Student: The target is a MarR family EPS-associated transcriptional regulator from Campylobacterota.

Target sequence: MNQEEIELKILRSVDKVTSQRTIADEIGYSLGKVNYVLKNLIDKGLIKTQRFVNSENKIQYKYLLTPKGIKEKIEITEKFISIKKAEYDELQKELEILKKVGSEIV

Starting nanobody, numbered sequentially: QVQLQESGGGLVQAGGSLRLSCAVSGILVKDNNMYWYRQAPGKQRELVAIINWLGIIDYADSAKGRFTISRDNTKNTVYLQMDNLKPEDTAVYYCNADLGRRDYWGQGTQVTVSS

This is the structural model for those sequences.
């Protein structure tokens, strides 16, 4: 799996959930893999942790995008949109050619 | 088959020190949030300290400046160093691993601080 794709999935998930285990479950990767990538994003300053006390009076940590993280998420998202658009355009051309061949056979 | 085993409790005079250990099997301490709790007779179980999977540490107000949580990822063990102990620290101390959907607890170790 592409490393930037995994990073984007994590960046898209962190503001919706409170644990790295939930992130791992949602994006379908092992806890160890998610921990590795998530720690790298934190070390780069793209994600920060915020301490809170839950309803059971237990100290926990949630993950937040920093301004730098939001900018990076935008850049990666634009890159993937461009890739998907190019893939769509290529398939559309292939389909048009195939339809021409099919109609000429008949 | 997650198991947590506390050790290192005992009787100590006020002002003394103890080091508690929590040997963990079935999960890796480096990947999980690990907690110390304590419960005195007739009282609710209360948080003492946490070391999370990133190595970020927090303490309850009652423990700050006197207690130190740490871990050894190669031994898969969590520690609580307790210094300047007071009679009010007398309790059963529990190790806890929070896996989100399930919590795992040790059997506890008794700490008794005499005046």
């Amino acid at each position: 799996m592409n490393q930037e794709e995994i990073e984007l999935k994590i960046l898209r998930s962190v503001d919706k959930v409170t644990s790295q285990r939930t992130i791992a479950d949602e994006i379908g990767y092992s806890l160890g893999k998610v921990n590795y990538v998530l720690k790298n994003l934190i070390d780069k300053g793209l994600i920060k942790t915020q301490r809170f006390v839950n309803s059971e009076n237990k100290i926990q940590y949630k993950y937040l995008l920093t301004p730098k993280g939001i900018k990076e998420k935008i850049e990666i998202t634009e890159k993937f949109i461009s890739i998907k658009k190019a893939e769509y355009d290529e398939l559309q051309k292939e389909l048009e050619i195939l339809k021409k061949v099919g109609s000429e056979i008949v | 088959q997650v198991q947590l085993q506390e050790s290192g409790g005992g009787l100590v005079q006020a002002g003394g020190s103890l080091r508690l250990s929590c040997a963990v099997s079935g999960i890796l301490v480096k990947d999980n949030n690990m907690y110390w709790y304590r419960q005195a007779p007739g009282k609710q179980r209360e948080l003492v300290a946490i070391i999370n999977w990133l190595g970020i540490i927090d303490y309850a107000d009652s423990a700050k400046g006197r207690f130190t949580i740490s871990r050894d990822n190669t031994k898969n063990t969590v520690y609580l160093q307790m210094d300047n102990l007071k009679p009010e620290d007398t309790a059963v101390y529990y190790c806890n691993a929070d896996l989100g959907r399930r919590d795992y607890w040790g059997q506890g170790t008794q700490v008794t601080v005499s005046s």

Tutor: Every structure and outcome here reflects a computed view of the interface, not a laboratory measurement.

Student: How does I56->R in the binder's CDR2 affect the predicted favourability of binding?

Tutor: It drops sharply. I56 rests against the target's Y61, whereas the arginine variant cannot be placed reliably. A long, charged side chain probably suits this aromatic surface poorly.

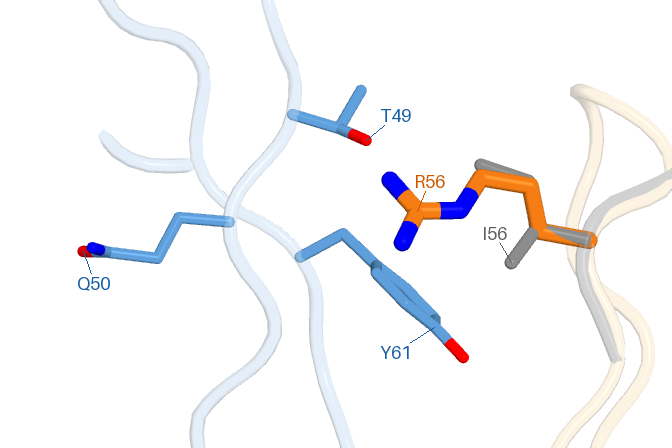
I56->R overlaid on the earlier pose near target T49, Q50 and Y61, with the old side chain gray, the new one orange and target residues blue. Here and below, any dashes link polar atoms that lie close in one sampled model; the description keeps to bonds found in a majority of the models.

Student: With N52->D, also in CDR2, does the modelled hold on the target change?

Tutor: Not really. Aspartate keeps asparagine's contact with the target's Y61 and adds a hydrogen bond to it, but the binder's I56 loses touch with that ring. The gain and loss may cancel, and N52 stays.

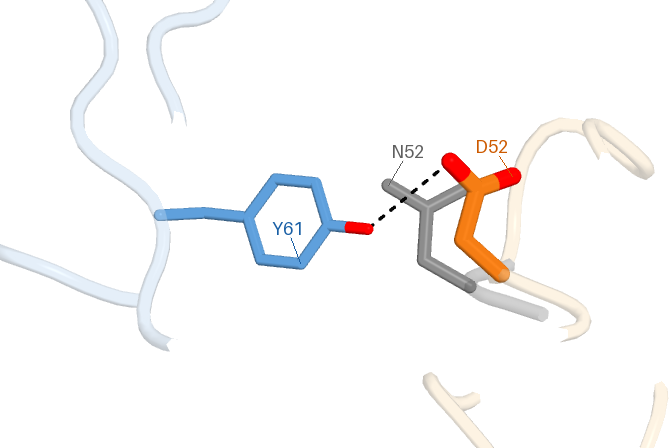
N52->D beside target Y61.

Student: Does W53->L in CDR2 weaken predicted binding?

Tutor: Yes, greatly. The tryptophan lies against the target's Q20, N35, L38 and Y63, hydrogen bonding to Q20 and Y63. With leucine, no convincing binding mode emerges. It is hydrophobic too, but lacks the flat ring and its NH, which may be what this site needs.

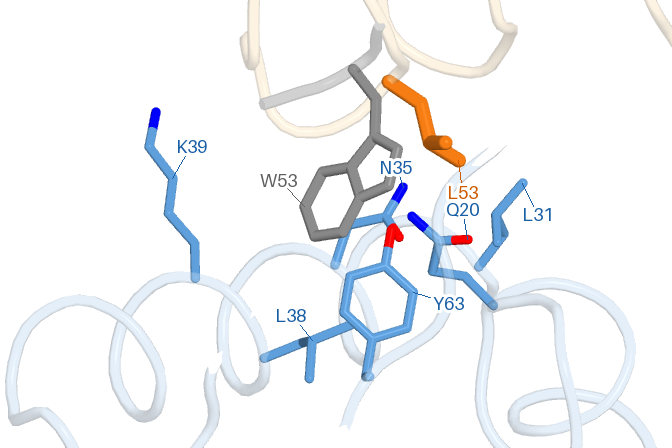
W53->L among target Q20, L31, N35, L38, K39 and Y63.

Student: Describe the change in predicted affinity from D58->N in CDR2.

Tutor: It falls steeply. The binder's D58 forms a salt bridge with the target's R51, touches I59 and hydrogen bonds to Y61. The asparagine variant has no dependable pose. Since the shapes are so similar, the negative charge is probably what matters.

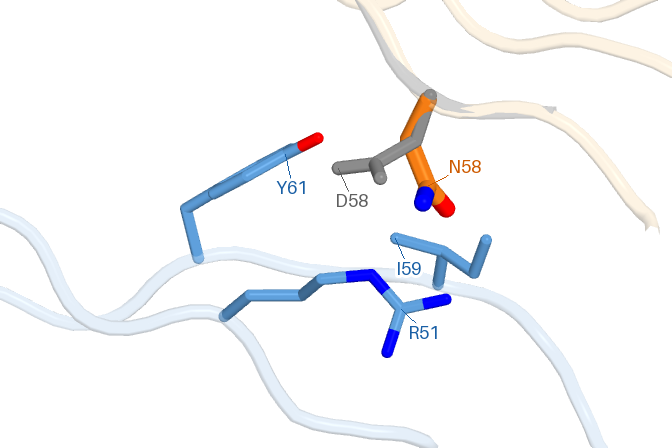
D58->N overlaid on the earlier pose near target R51, I59 and Y61.

Student: What does N32->Q in CDR1 do to the computed favourability of binding?

Tutor: It is essentially unaffected. Both amides hydrogen bond to the target's R21, so the extra length seems to add nothing. The starting sequence remains the best design so far.

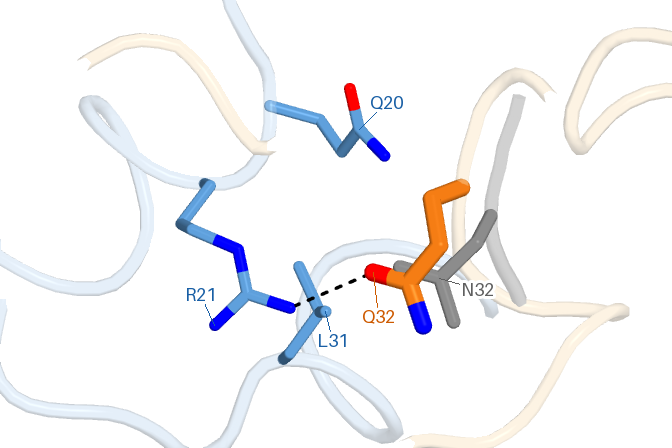
N32->Q near target Q20, R21 and L31.

Student: If we swap in W53->Y, is the binder predicted to hold on any differently?

Tutor: Yes, it loses much of its hold. Tryptophan's contacts around the target's Q20 and Y63 give way to an uncertain placement. An aromatic ring alone appears insufficient, perhaps because tyrosine presents its hydrogen-bonding group in a different place.

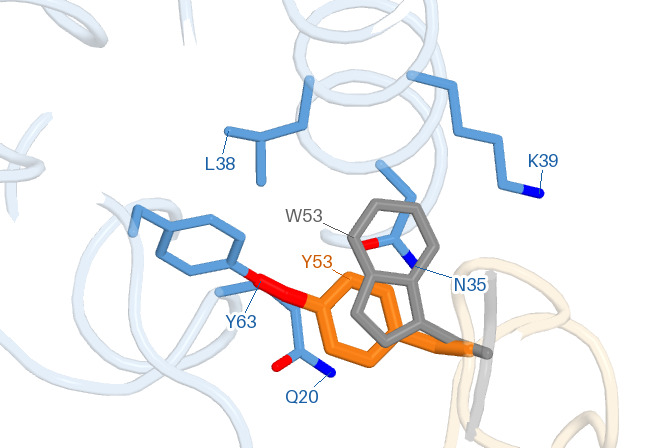
W53->Y among target Q20, N35, L38, K39 and Y63.

Student: Does W53->H weaken modelled binding?

Tutor: No, it looks about the same. Histidine keeps the hydrogen bonds to the target's Q20 and Y63 and still lies against Q20 and N35, though it packs less against L38 and Y63. Elsewhere, the binder's N52 leaves target Y61, and its R71 approaches the similarly charged target K39.

Histidine and tryptophan share a ring NH that leucine and tyrosine lack, so I infer that this polar geometry counts for more than bulk. With no gain, W53 stays.

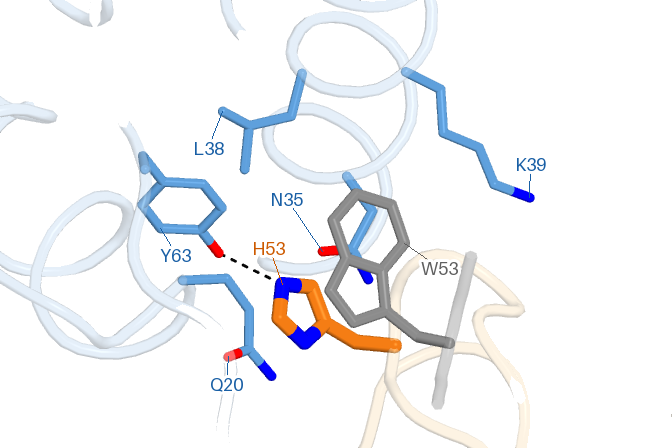
W53->H among target Q20, N35, L38, K39 and Y63.

Student: What happens to predicted affinity with N52->Y?

Tutor: It falls a long way. Asparagine sits against the target's Y61, but with tyrosine the complex is no longer modelled with confidence. Given that aspartate is tolerated, the space probably fits only a small side chain.

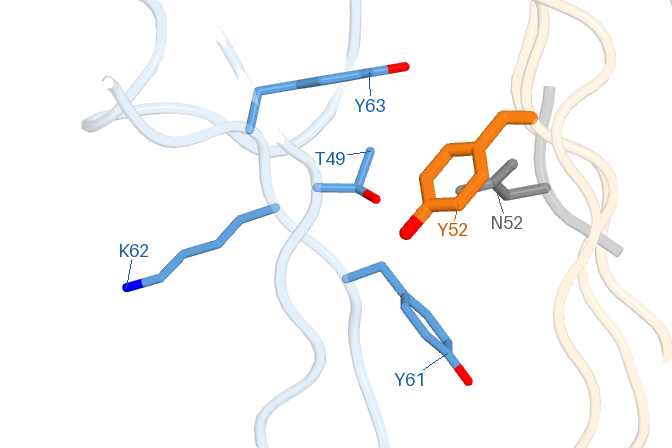
N52->Y near target T49, Y61, K62 and Y63.

Student: How is the predicted favourability of binding affected by D98->F in CDR3?

Tutor: It goes down. D98 makes a salt bridge with the target's K58 and a hydrogen bond with Q60, while phenylalanine merely rests against both. The binder's Y37 gains a hydrogen bond to that lysine, but its N32 and L99 lose target R21, and its I56 loses target Y61. The added packing seems a poor trade for the charge pair.

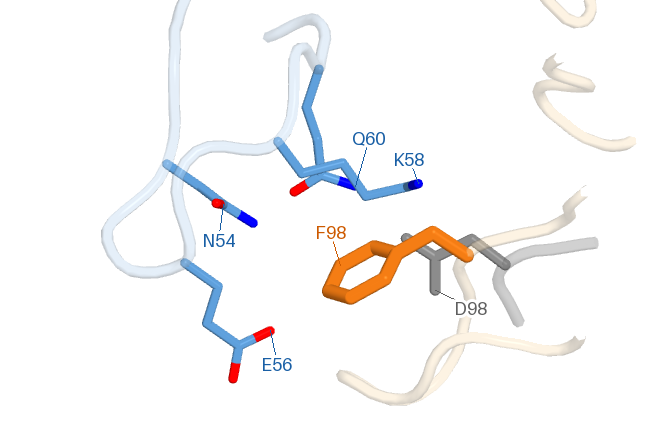
D98->F near target N54, E56, K58 and Q60.

Student: With N32->D, does the modelled grip on the target differ?

Tutor: Yes, it holds on better. The hydrogen bond to the target's R21 becomes a salt bridge, and another appears between the binder's R101 and the target's E26. Because neutral glutamine makes no difference here, the charge is the likely benefit. This variant becomes the best design so far, and we carry D32 forward.

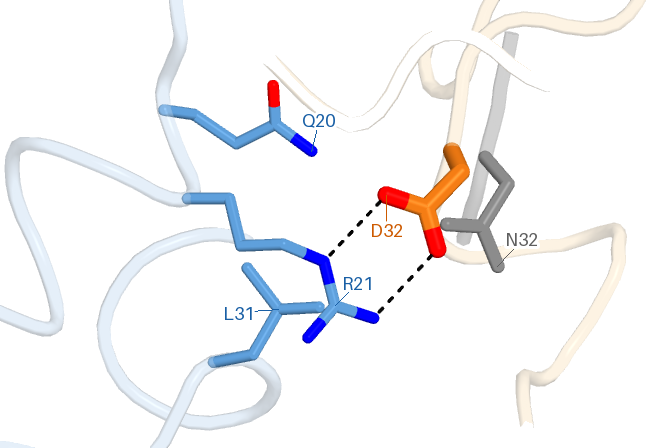
N32->D near target Q20, R21 and L31.

Student: On that background, does D103->Q in CDR3 weaken predicted binding?

Tutor: No, it strengthens it. D103 forms a salt bridge with the target's K58, whereas glutamine only grazes that lysine, and the binder's N52 also loses contact with target Y61. These contacts don't explain the gain, although the binder's D98 is still there to pair with the lysine. The best design so far now carries N32->D/D103->Q.

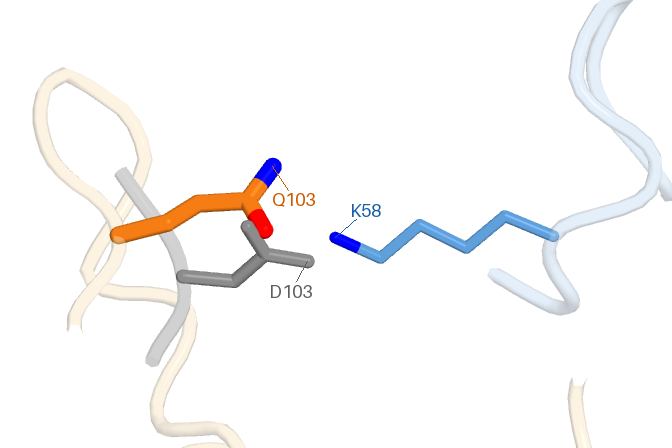
D103->Q beside target K58.

Student: Describe the change in predicted affinity from adding N33->D in CDR1.

Tutor: It holds steady. N33 only brushes the target's Q20, and aspartate finds no lasting partner. The binder's N52 regains target Y61, while its W53 slips from a contact it now has with target K39. An extra negative charge seems to offer little without a positive group to meet, so N33 stays.

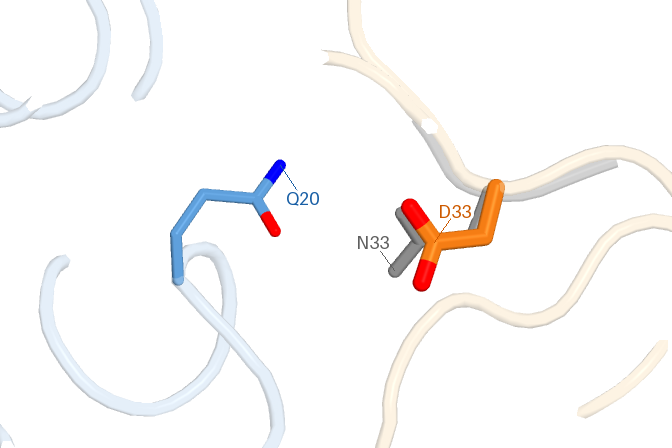
N33->D near target Q20.

Student: How does L54->R in CDR2 affect the computed favourability of binding?

Tutor: It goes down sharply. Leucine nestles against K39 and I42 on a target helix, and the arginine variant finds no reliable position. It would plausibly bring positive charge beside that lysine while spoiling a hydrophobic contact.

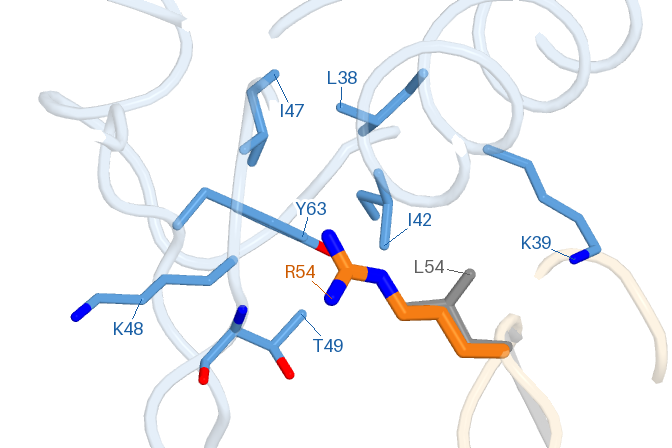
L54->R overlaid on the earlier pose near target L38, K39, I42, I47, K48, T49 and Y63.

Student: If we swap in Y35->R in CDR1, does the predicted hold change?

Tutor: Yes, it loosens. Like tyrosine, arginine lies along the target's K58 and hydrogen bonds to the backbone of I59. However, it also sets a positive charge next to that lysine, and repulsion is the likely cost.

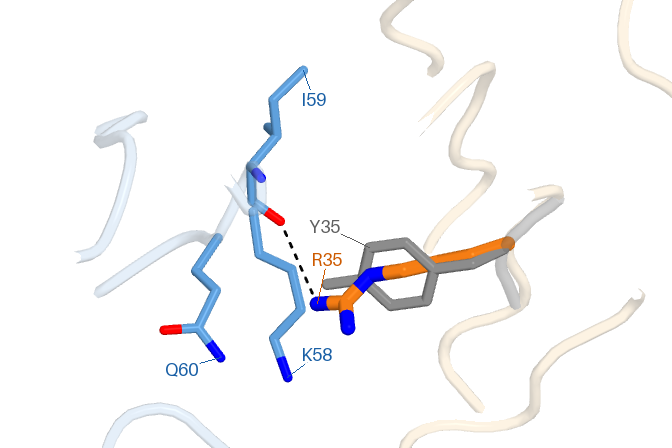
Y35->R beside target K58, I59 and Q60.

Student: Does L54->V weaken modelled binding?

Tutor: Yes, by a large margin. Valine still touches the target's I42, but exchanges packing against K39 for a backbone hydrogen bond. The binder's W53 also loses K39, and its D58 loses target I59. New contacts from binder N52, I56 and N96 to target Y61, T49 and K58, respectively, apparently don't compensate. Alongside the arginine result, this suggests a need for both nonpolar character and leucine's reach.

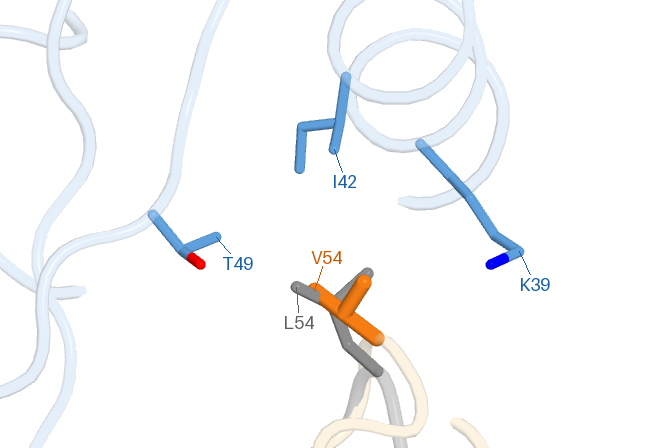
L54->V near target K39, I42 and T49.

Student: What change in predicted affinity comes from D98->L?

Tutor: It falls. Leucine rests against the target's K58 and Q60, but the salt bridge to K58 is gone. The binder's Y37 and N96 gain hydrogen bonds to that lysine, and its N52 regains target Y61, while its W53 loses target K39. As with phenylalanine, a hydrophobic side chain seems unable to stand in for the acid.

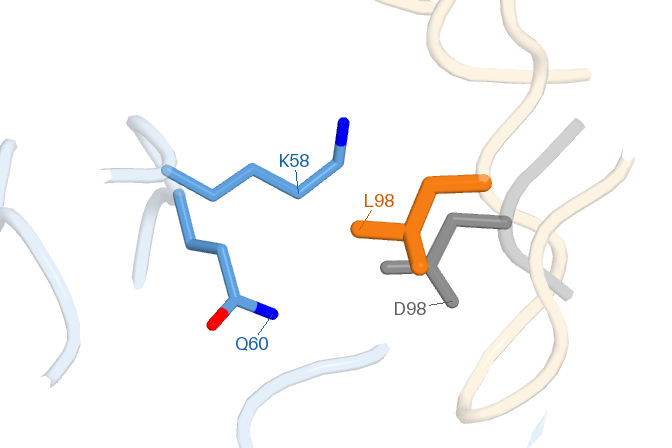
D98->L beside target K58 and Q60.

Student: How is the predicted favourability of binding affected by N96->K in CDR3?

Tutor: It drops heavily. In the best design so far, N96 makes only a faint contact with the target's K58. Lysine puts a like charge beside it, the binder's Y35 loses its hold on target K58 and I59, and its I50 also leaves I59. Repulsion probably unsettles the whole patch, so even a position with little contact can matter.

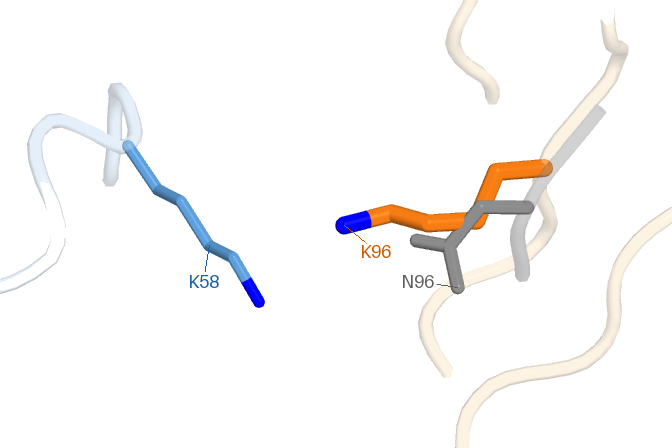
N96->K beside target K58.

Student: With D31->V in CDR1, is the binder expected to hold on any differently?

Tutor: Yes, far less well. The backbone of D31 hydrogen bonds to the target's Q20 and N35. Valine keeps the Q20 bond and touches the target's L31, but loses N35. Binder N52, I56 and N96 gain contacts with target Y61, T49 and K58, respectively, while binder W53 loses target K39. The contacts don't fully explain so large a drop, though branched valine may shift the loop's backbone.

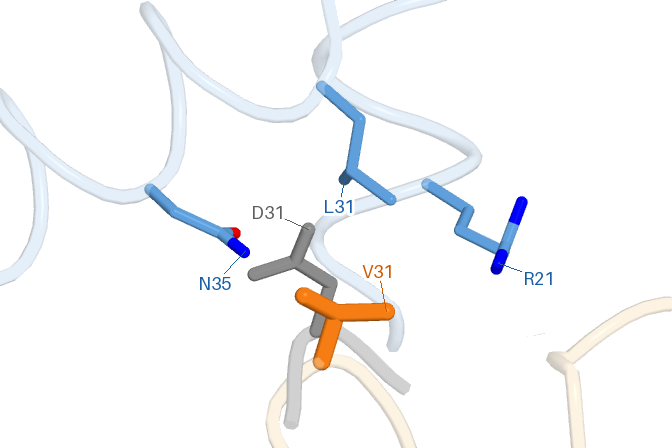
D31->V near target R21, L31 and N35.

Student: Which design comes out best overall?

Tutor: The one with N32->D/D103->Q. It is predicted to bind far better than the starting nanobody, although its modelled interface is only moderately certain.

Final sequence: QVQLQESGGGLVQAGGSLRLSCAVSGILVKDDNMYWYRQAPGKQRELVAIINWLGIIDYADSAKGRFTISRDNTKNTVYLQMDNLKPEDTAVYYCNADLGRRQYWGQGTQVTVSS

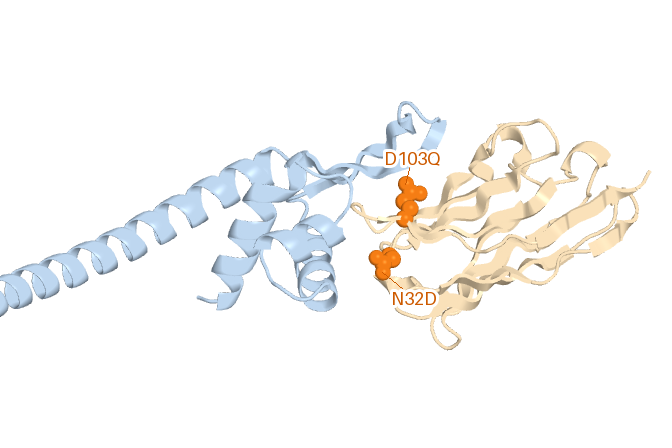
The whole final complex, with the target pale blue, the binder pale orange and the changed side chains, D32 and Q103, as orange spheres.

Student: What does this target want from a binder?

Tutor: The predictions favor acids that meet its positive side chains: binder D32 with target R21, binder D58 with target R51, and binder D98 with target K58. More acid is not automatically better, since aspartate adds nothing at binder positions 33 and 52, and glutamine is preferred at 103.

They also favor a closely fitted CDR2. Binder position 53 wants a ring that hydrogen bonds to target Q20 and Y63, either tryptophan or histidine. Position 54 wants leucine against target K39 and I42, while the target's Y61 suits isoleucine at 56 and a small residue at 52. In CDR1, they favor keeping Y35 along target K58 and I59, and D31 with its backbone bonds to target Q20 and N35.

What the predictions discourage is positive charge at binder positions 35, 54, 56 and 96, bulk at 52, a shorter side chain at 54, and hydrophobic replacements for the aspartates at 31 and 98.